# Design review: a nanobody against a phage protein

The target was a small phage protein, or possibly one domain of it.

Target sequence: MAKYRKKPVEVEAFLFDVDPAPDWFIEKTNSREIVLGYEMDSVFCLIPTLEGQMYGSAGDYIIKGIQGEIYPCKADIFEATYEKVE

The site spanned a helix (F25, I26, T29, N30), strand residues (F16, L36, G37, Y38, V43) and loops (D17 through A21, R32, D41). It combined hydrophobic side chains on the helix and strands with several charged groups in the loops.

Starting nanobody sequence: QVQLQESGGGLVQAGGSLRLSCAASGRTRSILQVGWFRQAPGKEREFVAAINFVLRITKYVDSVKGRFTISRDNSKNTVYLEMNSLKPEDTAVYYCGARLLSSDYRLDWEEMDYWGQGTQVTVSS

Modelled complex:
């Protein structure tokens, strides 16, 4: 059984409804590719991905991958798997 | 149902400063965006500045950029317009407007669902 190690990559990300949204996210909301909504006193986003439409909640990270793919990630999962690069 | 109340207008010398407040009441949790507009006598109402609560971005008309700052105080449901280096051409009635988030969102800096009654700003030379 072979073991593998994932190659390191750097991505862009922001905290939805916490950080100012970057231009690449704003552009997708303007085109309605990413849909913003409001329900139960909270904001959410709907993001199309290759694996289907995903929900991003307030406080989730929104990630732009190296191929330009956009997807949400729960904050605790993101913080366990990513570190800030300066 | 959202109600907006402007305050902080008045008479000020050119080069002076004022801070306008837009206090919101009612169903304020659904407010997506607050904007400031102004209308001088004989002119159409024009956009001044807005702040988007979800995307956390701001927009200013070019004539006020660098002089005016829009900001929000969540704990008081209040949006401010800090106006510095005021000029006589800034004289107008200033209105705040609020836009509610809906299921069919698109970014539009000037679309507003509710309006305040306005506050007079007069800048003398």
């Amino acid at each position: 059984m072979a073991k593998y190690r994932k190659k390191p990559v750097e991505v862009e990300a922001f905290l939805f409804d916490v950080d100012p949204a970057p231009d690449w996210f704003i552009e997708k909301t303007n085109s309605r590719e990413i849909v913003l909504g409001y329900e139960m006193d909270s904001v959410f986003c709907l993001i199309p991905t290759l694996e289907g439409q995903m929900y991003g909640s307030a406080g989730d990270y929104i990630i732009k991958g190296i191929q330009g793919e956009i997807y949400p990630c729960k904050a605790d999962i993101f913080e366990a798997t990513y570190e800030k690069v300066e | 149902q959202v109600q907006l109340q402007e305050s902080g207008g008045g008479l000020v010398q050119a080069g002076g400063s004022l801070r306008l407040s837009c206090a919101a009441s009612g169903r304020t949790r659904s407010i997506l965006q607050v904007g400031w507009f102004r209308q001088a006598p004989g002119k159409e109402r024009e956009f001044v500045a807005a702040i988007n609560f979800v995307l956390r971005i701001t927009k200013y008309v070019d004539s006020v950029k660098g002089r005016f700052t829009i900001s929000r105080d969540n704990s008081k449901n209040t949006v401010y317009l800090e106006m510095n280096s005021l000029k006589p051409e800034d004289t107008a009635v200033y209105y705040c407007g609020a836009r509610l988030l809906s299921s069919d969102y698109r970014l539009d800096w000037e679309e507003m669902d509710y309006w305040g009654q306005g506050t007079q700003v007069t800048v003398s030379s």

In the starting design, the binder's CDR1 lay against target Y38 and D41. CDR2 ran along target F16 through A21 and reached the helix, while CDR3 met target R32 and L36 through Y38.

The structures were modeled, so every effect on binding described here is a prediction and none was measured. Residues are numbered sequentially along each chain, with no antibody numbering scheme. Each mutant was made from the best design so far and compared with it.

## CDR2 and CDR3 along the target's strands

The first mutant, F53Y/V54W, altered neighboring CDR2 residues. Binder F53 had only grazed target D17, and binder V54 had rested on target F16. The pair was predicted to diminish binding sharply, and the nanobody could no longer be placed reliably on the target. Tryptophan may have been too bulky for the space valine occupied, although the added hydroxyl at position 53 could also have contributed.

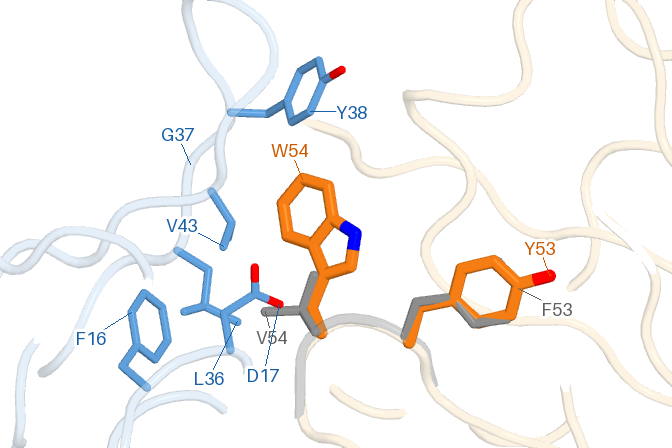
Binder F53Y/V54W near target F16, D17, L36, Y38 and V43, with old side chains in gray, new ones in orange and target residues in blue. These views use one predicted model apiece and draw its polar contacts as dashes; the discussion ignores those that don't recur across predictions.

In CDR3, S102Y/L107K replaced a serine that had brushed target L36 and a leucine in light contact with target I26 and N30. This mutant was predicted to diminish binding and gave no dependable model of the complex. A large ring may have crowded the strand, or a charge may have suited the hydrophobic target I26 poorly, but the two effects could not be separated.

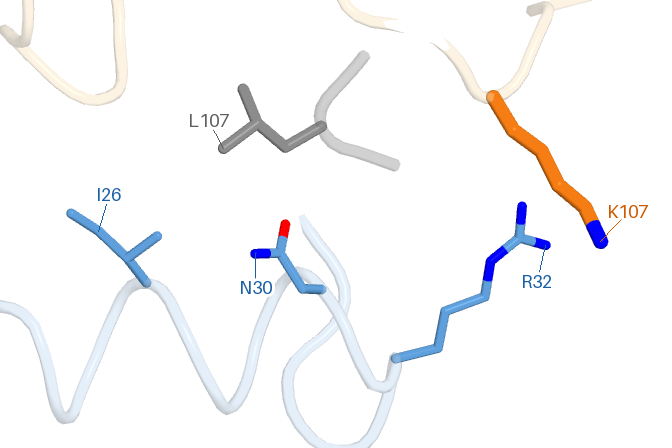
Binder L107K, laid onto the earlier design's pose, with target I26, N30 and R32.

Y105E put an acid in place of the CDR3 tyrosine that had leaned on target L36. Predicted binding was essentially unchanged, and the starting design was kept. Binder E105 made no lasting contact, and the salt bridge from binder D104 to target R32 disappeared, but binder L101 picked up target L36. That leucine may have compensated for the missing ring.

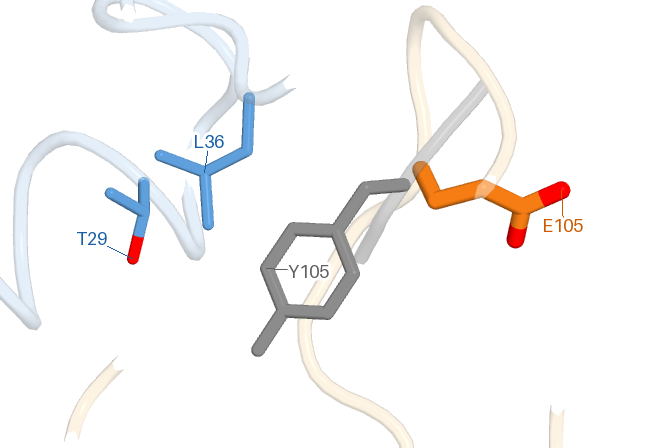
Binder Y105E with target T29 and L36.

## Around the target's helix and acidic loop

L55Y/I57P changed the part of CDR2 facing the helix. Binder L55 had sat against target A21, F25 and L36, with a hydrogen bond between its backbone and that of A21, while binder I57 had touched target I26. Together the replacements were predicted to diminish binding greatly, leaving no trustworthy pose. A hydroxyl in a hydrophobic pocket and a proline restricting the loop's backbone were both plausible causes.

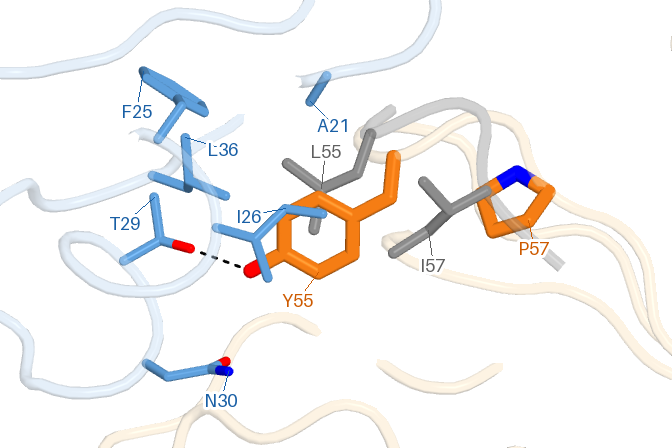
Binder L55Y/I57P with target A21, F25, I26, T29, N30 and L36.

L55I exchanged the same leucine, lodged among target A21, F25 and L36, for its isomer. This alone was predicted to diminish binding severely, and the binder's placement became uncertain. Because size and hydrophobicity hardly changed, shape was the likely cause. Isoleucine branches at the beta carbon, next to the backbone, where it could hinder entry into the pocket or the hydrogen bond to target A21.

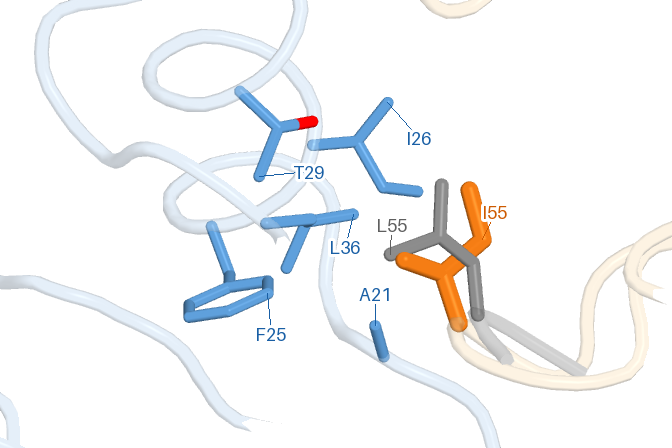
Binder L55I with target A21, F25, I26, T29 and L36.

L55F/R56K placed an aromatic ring in that pocket and a lysine beside it. Binder R56 had stretched along target D17 through P20, forming a salt bridge with D17 and a hydrogen bond to its backbone. The combination was predicted to boost binding and became the best design so far.

Binder F55 kept the leucine's contacts and added target I26 and T29, suggesting that the ring filled the pocket more completely. Binder K56 retained the salt bridge and contact with target D17 and D19, though not the hydrogen bond. Elsewhere, binder L107 took over target I26 from binder I57, while binder V54 and L101 lost target F16 and G37, respectively. This mutant alone could not show which replacement mattered.

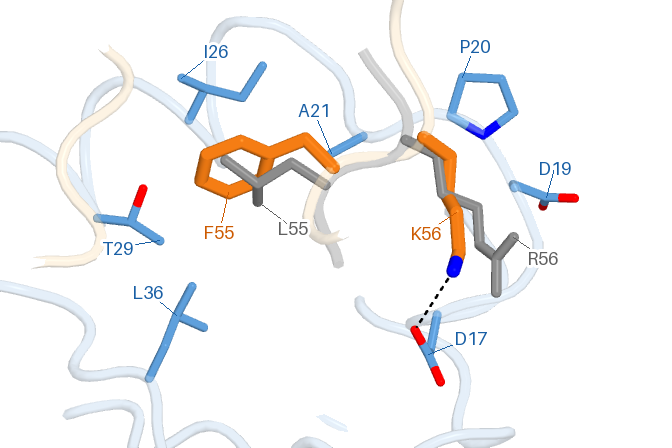
Binder L55F/R56K with target D17, D19, P20, A21, I26, T29 and L36.

R106N shortened and neutralized a CDR3 arginine that had lain against target N30 and hydrogen-bonded to its backbone. The replacement was predicted to leave binding about where it was and was not adopted. Binder N106 still touched target N30 without the hydrogen bond, so neither that bond nor the positive charge appeared essential.

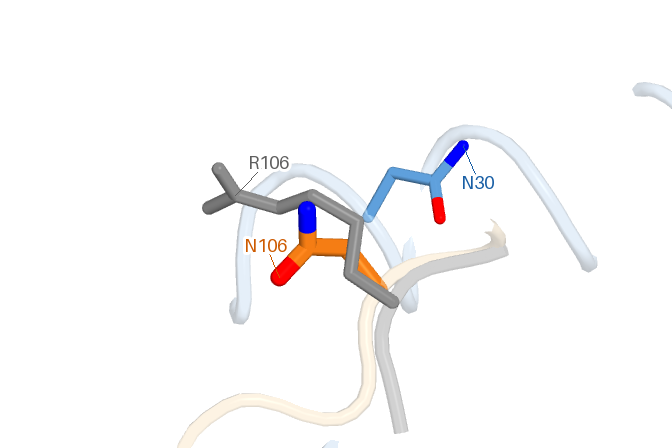
Binder R106N with target N30.

K56W/I57W introduced adjacent tryptophans into CDR2. Binder K56 had paired with target D17 and touched target D19, and binder I57 had by then shifted against target P20. The mutant was predicted to diminish binding by a wide margin, with no convincing bound arrangement. Losing the salt bridge, forcing large rings against the target, or both could have been responsible.

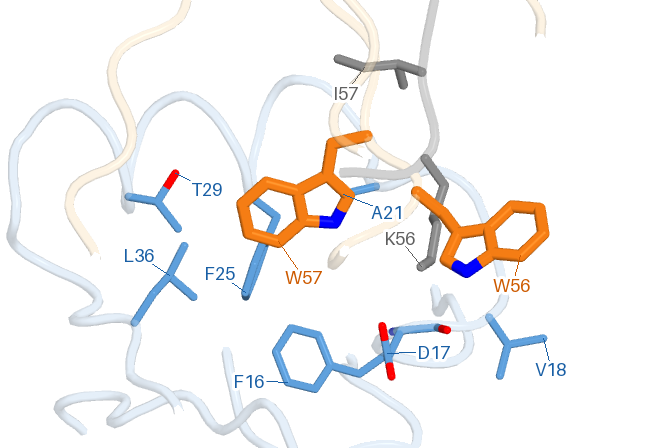
Binder K56W/I57W with target F16, D17, V18, A21, F25, T29 and L36.

## CDR1 at target Y38 and D41

R29G/S30F reworked CDR1, where binder R29 had formed a salt bridge with target D41 and binder S30 had had no consistent partner. These replacements were predicted to boost binding strongly and were carried forward with L55F/R56K.

Binder G29 only skimmed target Y38, but binder F30 settled against target Y38 and D41. In CDR2, binder V54 gained target F16 and V43, and binder K56 formed a hydrogen bond to the backbone of target D17. Aromatic contact may have been worth more than the lost salt bridge, with glycine giving the loop the freedom to present the ring.

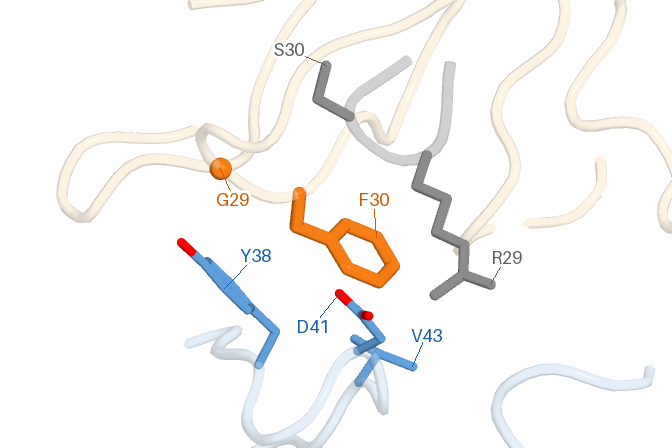
Binder R29G/S30F with target Y38, D41 and V43.

## The helix-side pocket and target N30

F55L restored the original CDR2 leucine in place of the ring that had touched target A21, F25, I26, T29 and L36. The reversal was predicted to diminish binding. Binder L55 kept the backbone hydrogen bond but fell short of target T29 and L36, and binder R106 and L107 loosened from the helix. New contacts elsewhere, including a salt bridge from binder D104 to target R32, did not compensate. This isolated a benefit of phenylalanine, probably its fuller occupation of the pocket.

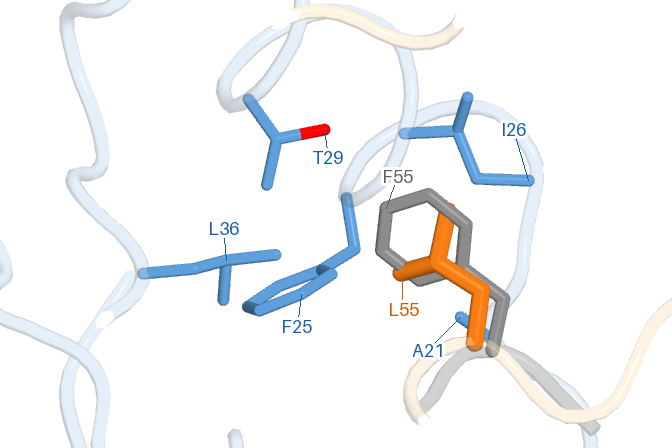
Binder F55L with target A21, F25, I26, T29 and L36.

F55L/K56G combined that pocket replacement with removal of the lysine side chain, which had run along target D17 through P20 and bonded to D17. This was predicted to diminish binding drastically, and no reliable pose emerged. Since F55L alone had cost less, K56G probably added to the damage by removing the charge pair and making the loop more flexible.

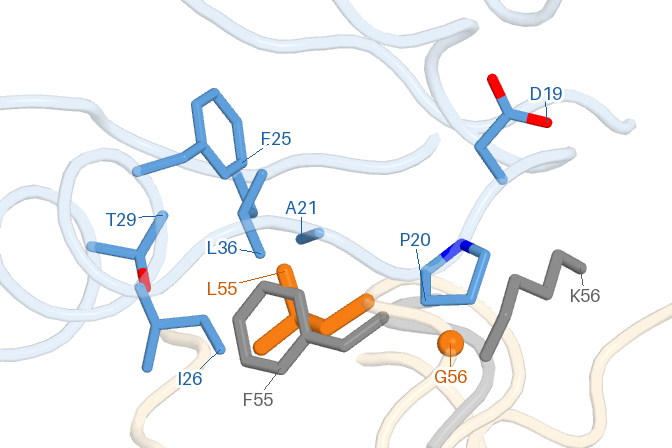
Binder F55L/K56G with target D19, P20, A21, F25, I26, T29 and L36.

F55V/R106Q changed both the ring in the pocket and the CDR3 arginine resting on target N30. The pair was predicted to diminish binding steeply, and the interface could not be modeled with confidence. Valine was the likelier cause, being short and beta-branched, given the result for isoleucine at 55 and the tolerance of an amide at 106. Neither replacement was tested alone, however.

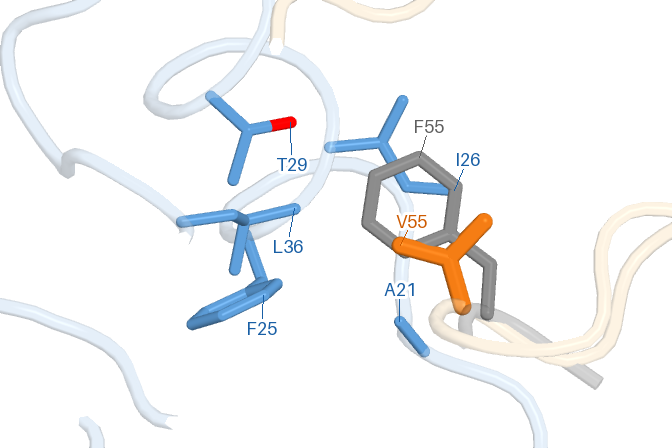
Binder F55V with target A21, F25, I26, T29 and L36.

R106E reversed the charge of the binder arginine lying on target N30. It was predicted to diminish binding, so arginine stayed. Binder E106 still touched target N30, while other contacts shifted: binder V54 moved from target F16 to L36, binder K56 yielded target P20 to binder I57, and binder L101 lost target L36. An acid might have seemed suited to the nearby target R32, and the local contacts did not explain the result.

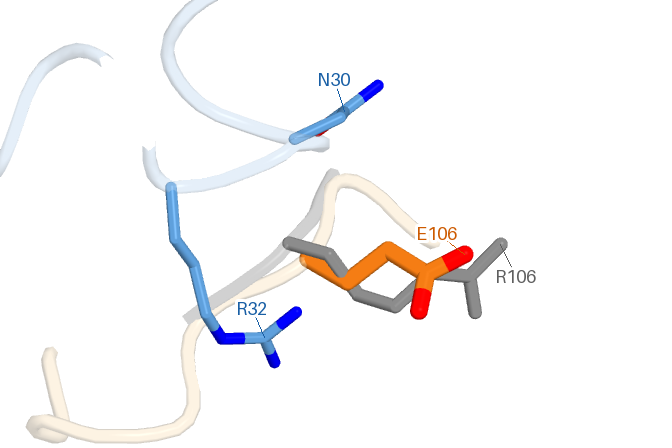
Binder R106E with target N30 and R32.

## Binder position 29 and the target's acidic loops

G29L added a branched hydrophobic side chain where the CDR1 glycine had made only glancing contact with target Y38. The replacement was predicted to diminish binding greatly. Binder L29 scarcely reached target D41, while binder F30 lost both target Y38 and D41, and binder V54 lost target F16. Gains at target P20 and R32 did not offset this. The side chain appeared to displace its aromatic neighbor while contributing little itself.

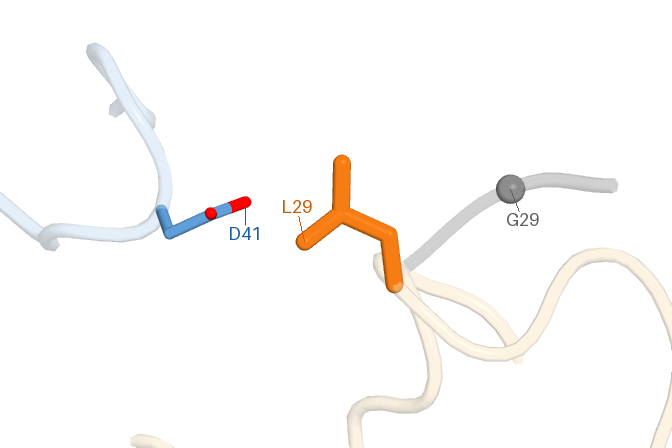
Binder G29L with target D41, the old binder laid onto the new pose.

G29M put a flexible, unbranched side chain at the same spot on the edge of target Y38. Methionine, too, was predicted to diminish binding sharply. It only brushed target Y38, while binder F30 lost target D41 and binder V54 lost target F16 and V43. Branching was therefore unlikely to be the whole problem, and the loop probably depended on glycine's small size or backbone freedom.

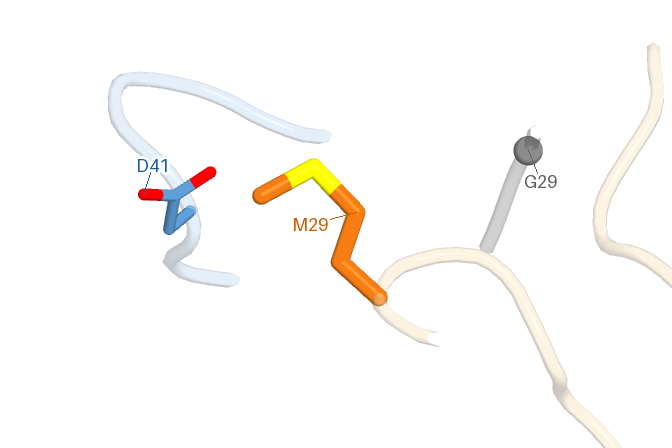
Binder G29M with target D41, the old binder laid onto the new pose.

G29R/K56N returned arginine to the position near target Y38 and put a neutral amide in place of the lysine spanning target D17 through P20. The mutant was predicted to diminish binding severely, and its position on the target was unresolved. Either replacement could have been responsible, as arginine added bulk beside binder F30 and asparagine could not form a salt bridge with target D17.

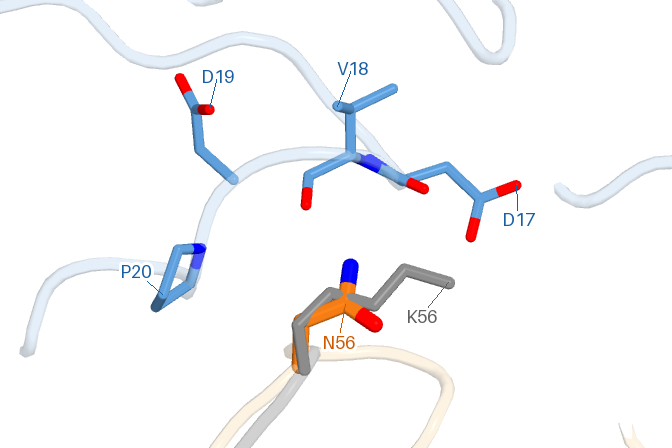
Binder K56N with target D17, V18, D19 and P20.

## CDR2 and CDR3 around target I26

I57L moved the branch point of a CDR2 side chain that had lightly touched target P20 and I26. The change was predicted to boost binding, making this the best design so far. Binder L57 remained peripheral, grazing the same residues and also target A21. These faint contacts did not explain the gain, although leucine may have suited the loop's conformation better.

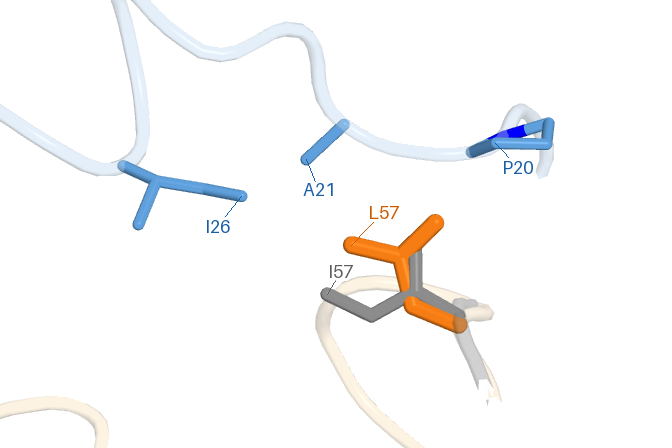
Binder I57L with target P20, A21 and I26.

L107I made the opposite exchange in CDR3, where the leucine had pressed on target I26 and its backbone had hydrogen-bonded to target N30. This replacement was predicted to diminish binding and was dropped. Binder I107 kept target I26 but lost the hydrogen bond. Binder Y105 gained contacts with target T29, R32 and the backbone of L36, while binder V54 lost target F16. Branching near the backbone may have shifted CDR3 into a less favorable arrangement.

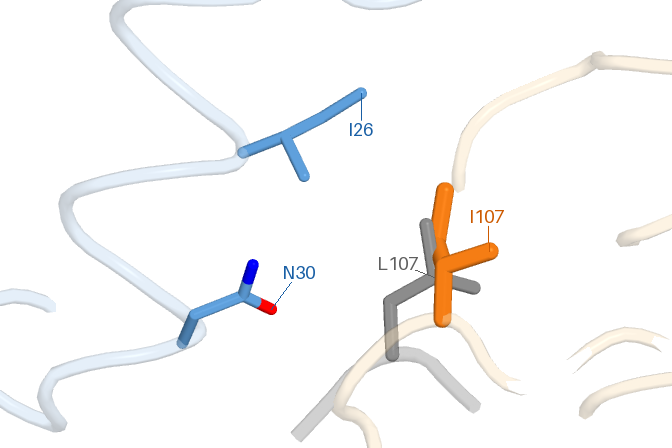
Binder L107I with target I26 and N30.

## The whole interface

The best design overall carried R29G/S30F/L55F/R56K/I57L. Together these replacements were predicted to boost binding greatly over the start, and the interface was modeled with confidence.

Final nanobody sequence: QVQLQESGGGLVQAGGSLRLSCAASGRTGFILQVGWFRQAPGKEREFVAAINFVFKLTKYVDSVKGRFTISRDNSKNTVYLEMNSLKPEDTAVYYCGARLLSSDYRLDWEEMDYWGQGTQVTVSS

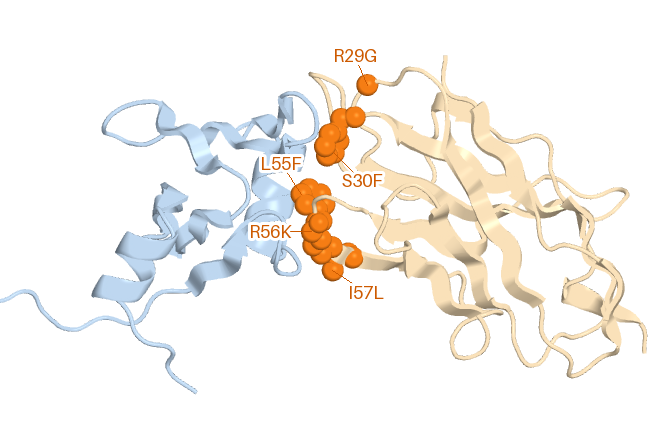
The whole final complex, with the target in pale blue, the binder in pale orange and the side chains that differ from the start as orange spheres.

The predictions favored an interface centered on CDR2. Phenylalanine was preferred at binder position 55, filling the pocket formed by target A21, F25, I26, T29 and L36 while its backbone bonded to A21. Beside it, a long, positively charged side chain at 56 lay along the target's acidic loop and paired with D17. Binder V54 covered target F16 and V43, and leucine was preferred to isoleucine at binder position 57.

In CDR1, the favored arrangement was glycine at 29 followed by phenylalanine against target Y38. In CDR3, binder L101 covered target L36 through Y38, and binder L107 met target I26 while its backbone bonded to target N30. Binder positions 105 and 106 were more forgiving, accepting glutamate and asparagine, respectively, in the designs where they were tried.

The predictions argued against smaller or beta-branched side chains at binder position 55, bulky ones at 29, glutamate at 106 and isoleucine at 107. Every mutant that removed the positive charge at 56 or put tryptophan into CDR2 also fared far worse, although each carried a second replacement. Even exchanges between leucine and isoleucine changed predicted binding, so the shape of a hydrophobic side chain deserved as much attention as its size.